Student: An arginine sits among methionines and other greasy side chains at this site on bacterial DNA polymerase III subunit theta. The binder is a nanobody, and residues are numbered sequentially along each chain, not by an antibody scheme.

The target reads: MSESMKKPRMTQEEEDEIETLTKGLVMRDKMKLPKIDREVEQQRPARLRPWFRERLKFHRDAVRNS

The starting nanobody reads: EVQLVESGGGLVQPGRSLTLSCAASGFPISGLFMGWYRQAPGKQRELVAAIKGDKTAYADSVKGRFTISRDNAKNSIYLQMNSLRPEDTALYYCAINDYHRNLSGLRVLALYWGQGTQVTVSS

Tutor: That arginine is R28. The binder's F33 rests against it and against target M27, M31 and L33, while CDR3 reaches toward target I36, E39, V40 and Q43. Every structure and outcome here is computed, with no binding measurements behind it. Each candidate is made from, and compared with, the best design so far, called the template.

Student: Could Y58->D cost the binder some of its grip on the target?

Tutor: No, the predicted grip tightens, and this becomes the template. Either residue at this CDR2 position hydrogen-bonds through its backbone to target K30, while binder A57 loses contact with target M27. A negative charge near that lysine may help in this setting, though the contacts don't establish why.

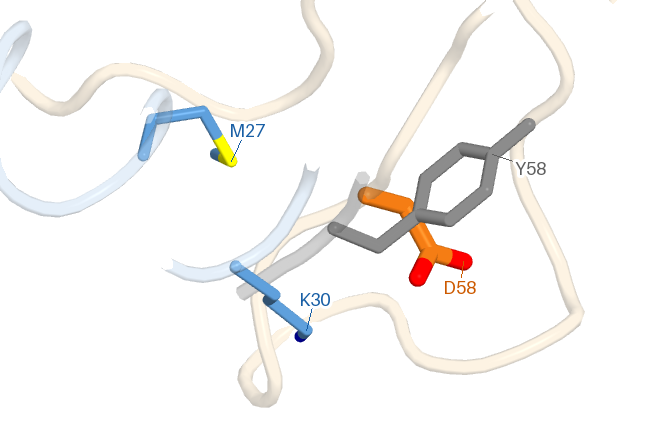
Y58->D beside target M27 and K30, with the old side chain gray, the new one orange and target residues blue. In every panel, a dashed line is a polar contact in that particular model; the text goes by what most predictions agree on, which may be fewer bonds.

Student: Tell me whether the K52->I candidate gains or loses affinity.

Tutor: It loses a great deal of predicted affinity. Isoleucine keeps this CDR2 position against target L33 and removes a positive charge near target R28, which looks attractive. But binder A50 leaves target M31, and binder K55 loses its hydrogen bond to the backbone of target K32. New packing elsewhere apparently fails to compensate.

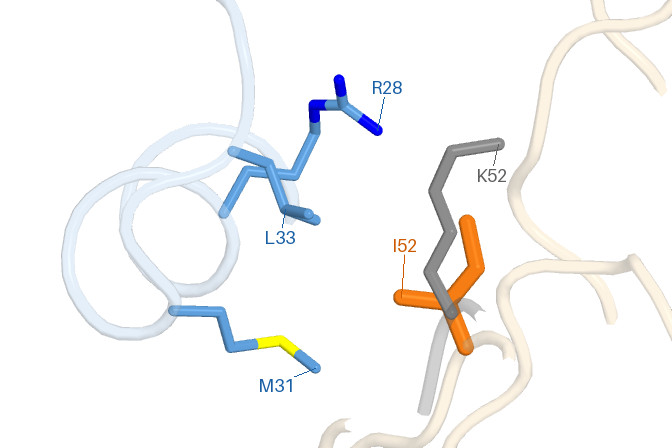
K52->I with target R28, M31 and L33.

Student: Are P28->T, D58->Y and N102->G together likely to strengthen binding?

Tutor: No, they are predicted to weaken it. Binder positions 28, in CDR1, and 102, in CDR3, have no lasting target contact before or after, and 58 keeps its backbone bond to target K30. Binder A50 and K55 again let go of target M31 and K32, though binder A57 regains target M27. No single mutation can be blamed.

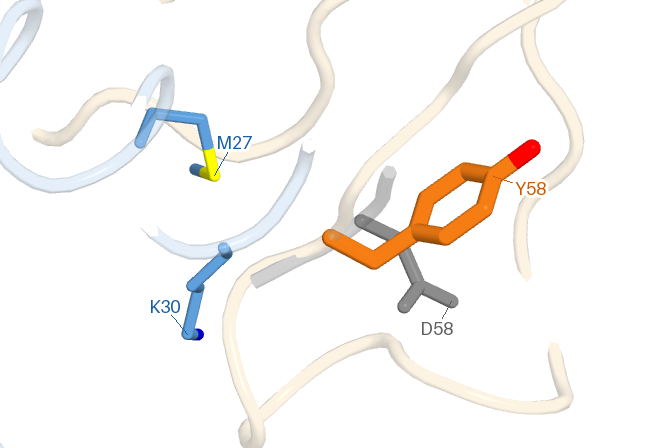
D58->Y with target M27 and K30.

Student: Weaker or stronger: the binder with K55->E?

Tutor: Neither, by prediction, so the template stays. This CDR2 residue trades a hydrogen bond to the backbone of target K32 for packing against target M31 and L33. The two arrangements may be of similar worth.

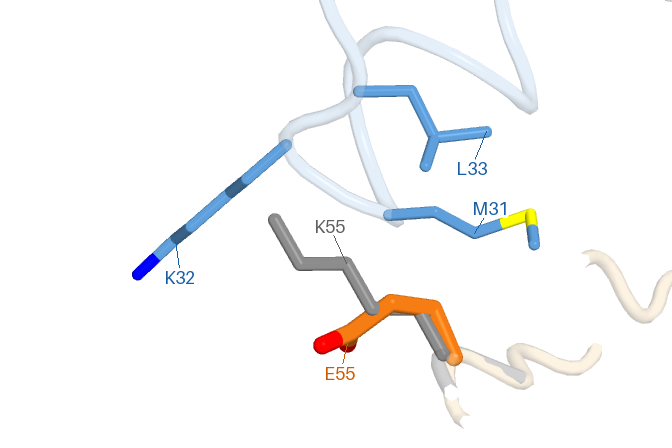
K55->E with target M31, K32 and L33.

Student: Could A59->K loosen the binder's hold?

Tutor: Yes, the modelled hold loosens sharply. The CDR2 alanine only grazes target M27 and K30; the lysine finds no stable partner, and the binder docks differently. Perhaps a long, positive side chain cannot be accommodated so near target K30.

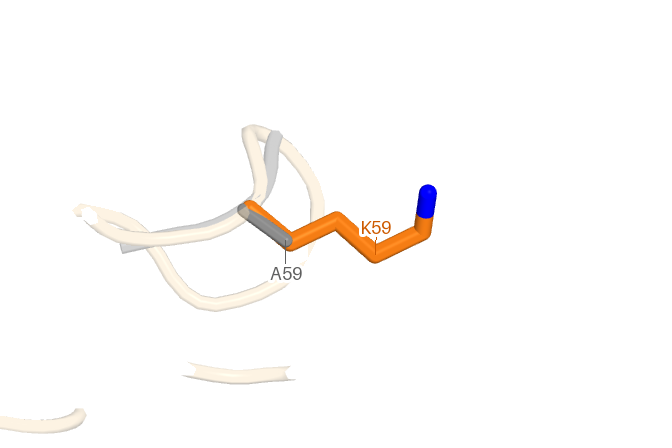
A59->K, with the old binder laid onto the new pose and no target residue close enough to draw.

Student: Does K52->L gain or lose affinity for the target?

Tutor: It is predicted to lose heavily. Lysine lies against target L33 and near R28, whereas with leucine no reliable binding arrangement emerges, leaving no new contacts to interpret. Taken with isoleucine, this suggests that hydrophobic bulk cannot replace lysine here.

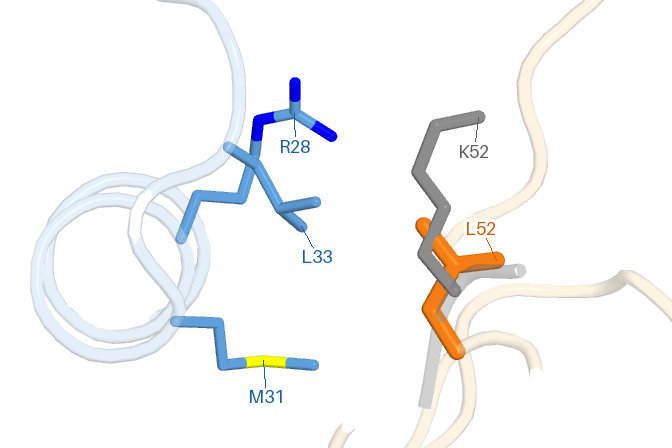
K52->L with target R28, M31 and L33.

Student: Is the combination of T56->A, A57->G and N102->G likely to strengthen binding?

Tutor: Yes, stronger binding is expected, and all three enter the template. In CDR2, position 56 still brushes target M31, while 57 goes from packing against target K30 and M31 to skimming M27 and M31. Binder K55 gains contact with target L33, and 102 remains unengaged. Smaller side chains may let CDR2 settle better, but the credit belongs to the set.

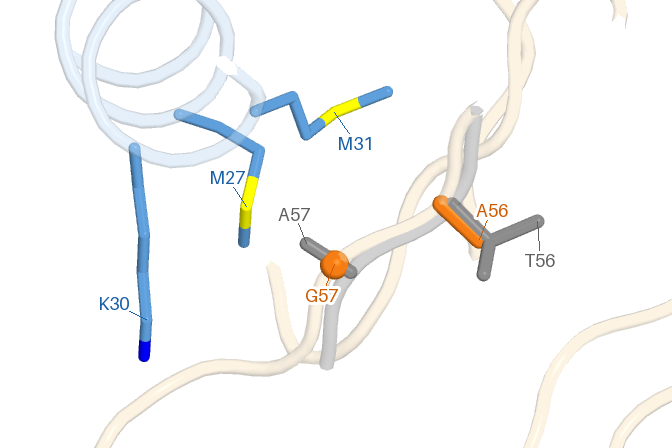
A57->G and T56->A with target M27, K30 and M31.

Student: Weaker or stronger with D98->Y?

Tutor: Weaker, in the prediction. The CDR3 aspartate forms a salt bridge with target R28, and the uncharged tyrosine finds no lasting contact in its place. Next door, binder Y99 loses its packing against target E39 and its hydrogen bond to the backbone of target V40, so the bridge may also position the loop.

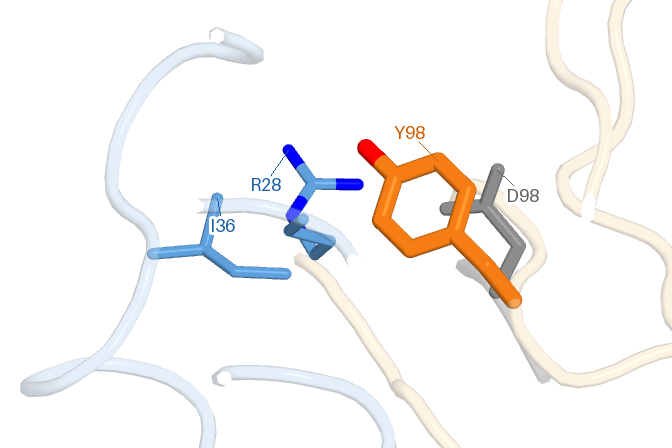
D98->Y with target R28 and I36.

Student: Could Y99->F cost the binder some grip?

Tutor: No, the computed grip tightens, and F99 joins the template. Removing the hydroxyl gives up hydrogen bonds to the backbone of target E39 and V40, yet the ring still lies against target I36, E39 and V40 and adds Q43. This patch seems to value a well-seated ring above those bonds, which must compete with water.

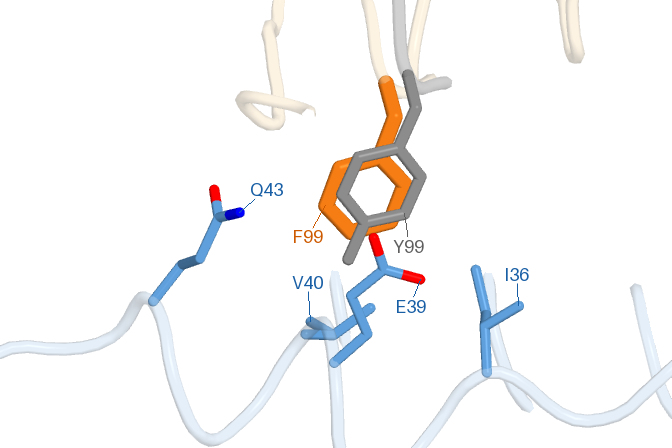
Y99->F with target I36, E39, V40 and Q43.

Student: Tell me whether affinity rises or falls with K52->H.

Tutor: Predicted affinity falls. Histidine keeps the contact with target L33 and removes the like-charge pairing with R28. However, binder D98 loses its salt bridge to that arginine, and binder R45 its backbone bond to target K23. Lysine may help organize the surrounding interface despite its awkward-looking charge.

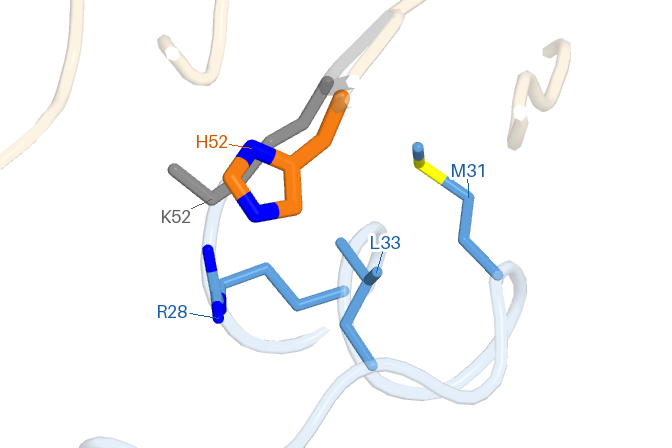
K52->H with target R28, M31 and L33.

Student: Is M34->P likely to strengthen binding?

Tutor: No, predicted binding is far weaker, with no trustworthy placement on the target. This CDR1 methionine has no regular target contact, but it adjoins binder F33. Proline restricts the backbone and lacks an amide hydrogen, so it may distort the strand that presents that ring.

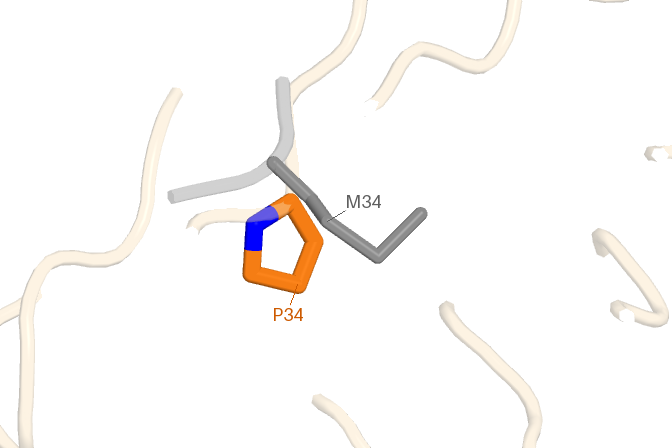
M34->P, with the variant laid onto the earlier design's pose and no target residue close enough to draw.

Student: Weaker or stronger: the candidate with L103->G?

Tutor: Neither, as modelled, and the template keeps leucine. This CDR3 position makes no sustained contact with the target in either form, which probably explains why its side chain matters so little.

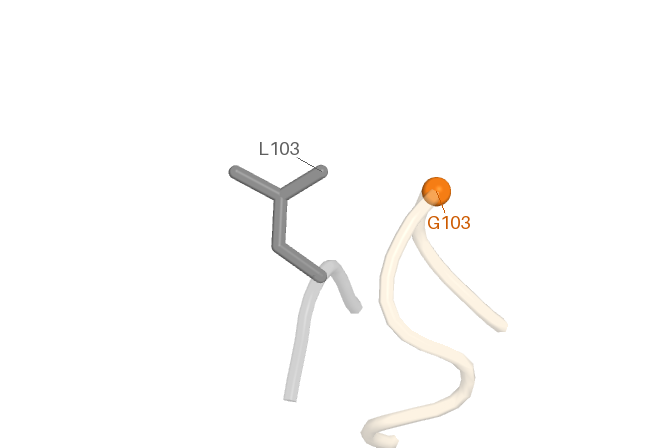
L103->G, with the old binder laid onto the new pose and no target residue close enough to draw.

Student: Could N97->L cost the binder some of its hold?

Tutor: Yes, the predicted hold loosens. The CDR3 asparagine lightly touches target T20, L21, G24 and R28. Leucine packs against target L21, binder Y37 gains a hydrogen bond to the backbone of target T20, and binder L109 reaches target V40. But the bridge from binder D98 to target R28 disappears, plausibly outweighing those gains.

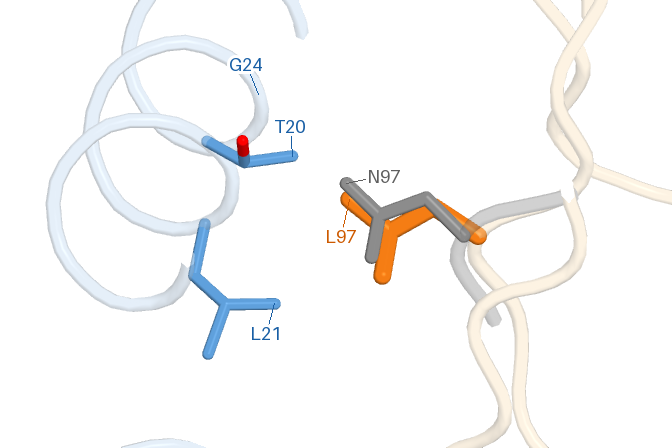
N97->L with target T20, L21 and G24.

Student: Does the F99->T candidate gain or lose affinity?

Tutor: It loses computed affinity. Phenylalanine spans target I36, E39, V40 and Q43, whereas threonine scarcely reaches I36 and Q43. A short, polar side chain seems unable to cover this patch.

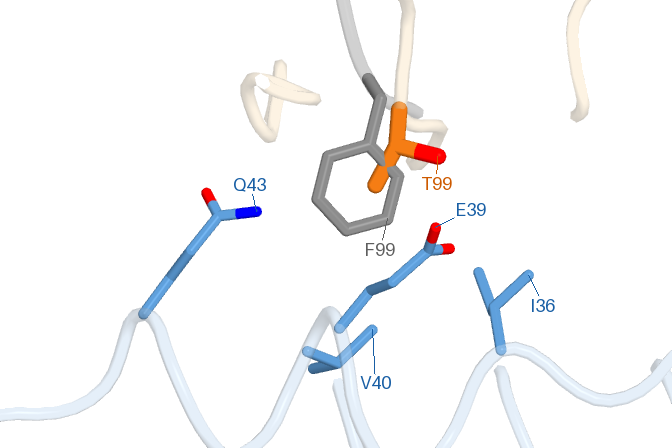
F99->T with target I36, E39, V40 and Q43.

Student: Are A56->S, D58->Y and N97->E likely to improve binding?

Tutor: No, together they are expected to weaken it. Binder 56 still only grazes target M31. In this template D58 also has a salt bridge to target K30, which tyrosine loses while keeping the backbone bond. Binder E97 forms a bridge to target R28, but binder D98 loses its own. That may be a poor exchange, although the mutations' effects cannot be separated here.

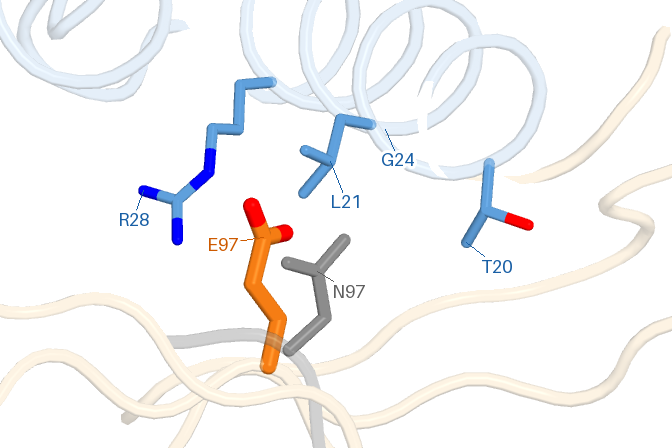
N97->E with target T20, L21, G24 and R28.

Student: Weaker or stronger with A50->R?

Tutor: Much weaker, by prediction. The CDR2 alanine sits against target M31, and with arginine no dependable complex emerges. A long, charged side chain probably cannot fit this close, hydrophobic contact.

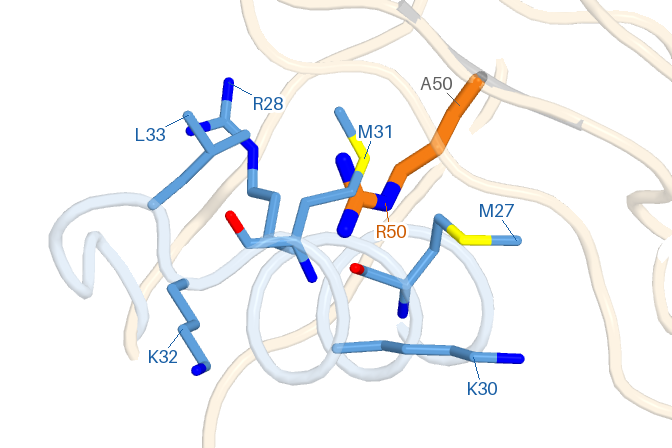
A50->R, with the variant laid onto the earlier design's pose, beside target M27, R28, K30, M31, K32 and L33.

Student: Could D58->Y alone cost the binder some grip?

Tutor: No, the modelled grip stays about as before, and the template keeps aspartate. The backbone bond to target K30 survives, while the salt bridge goes and binder K55 leaves target L33. Aspartate's earlier advantage thus seems to depend on its surroundings. This reversal alone also doesn't explain the loss when it accompanies A56->S and N97->E.

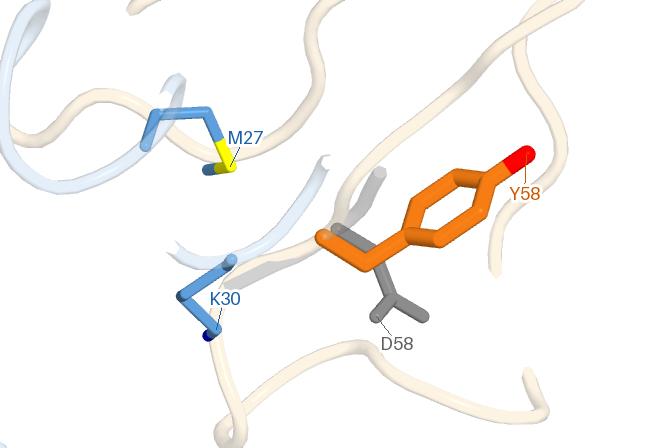
D58->Y with target M27 and K30.

Student: Tell me whether D98->Y gains or loses affinity now that the template carries F99.

Tutor: It loses predicted affinity, this time by a wide margin. The salt bridge to target R28 again vanishes with nothing in its place, and binder L109 loses its backbone bond to target Q43. Aspartate is favored with either ring beside it.

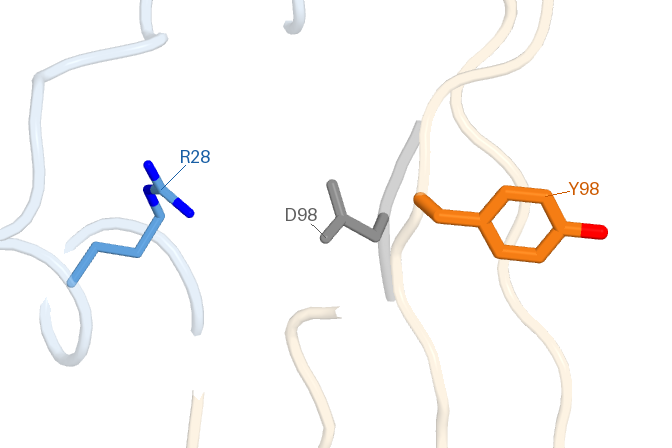
D98->Y with target R28.

Student: Which design comes out best overall?

Tutor: The one carrying T56->A, A57->G, Y58->D, Y99->F and N102->G. It is predicted to bind far better than the starting nanobody, and its interface is modelled with confidence.

Its sequence is: EVQLVESGGGLVQPGRSLTLSCAASGFPISGLFMGWYRQAPGKQRELVAAIKGDKAGDADSVKGRFTISRDNAKNSIYLQMNSLRPEDTALYYCAINDFHRGLSGLRVLALYWGQGTQVTVSS

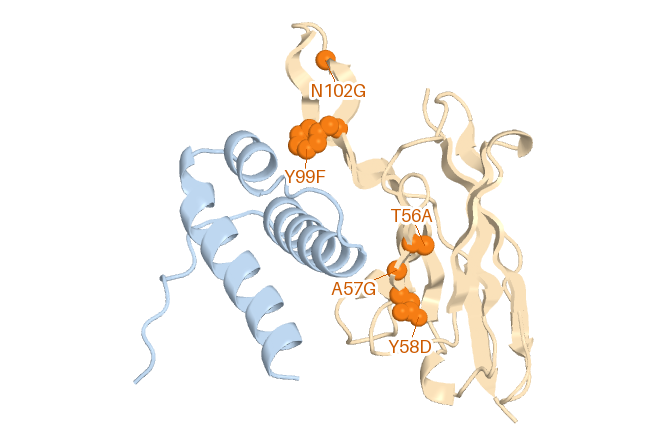
The whole final complex, with the target pale blue, the binder pale orange and side chains that differ from the start as orange spheres.

Student: What does this target want from a binder?

Tutor: The predictions favor hydrophobic cover with well-placed charges. On the binder, that means phenylalanine at 99 for the patch around target I36 and V40, aspartate at 98 for target R28, a small residue at 50 against target M31, and lysine at 52 against target L33. Binder D58 and D60 pair with target K30, though the benefit of D58 depends on context. Binder A56, G57 and G102 are supported only as a group.

Other contacts persist without being tested by mutation. Binder F33 covers target M27, R28, M31 and L33; binder Y37, L109, L111 and W113 line the stretch around target T20 and L21; and binder R107 pairs with target E39.

The predictions disfavor long, positive side chains at binder 50 or 59, proline at 34, hydrophobic replacements or histidine at 52, and a small, polar residue at 99. They also argue against mutations that break the bridge from binder D98 to target R28, even when new contacts appear in exchange.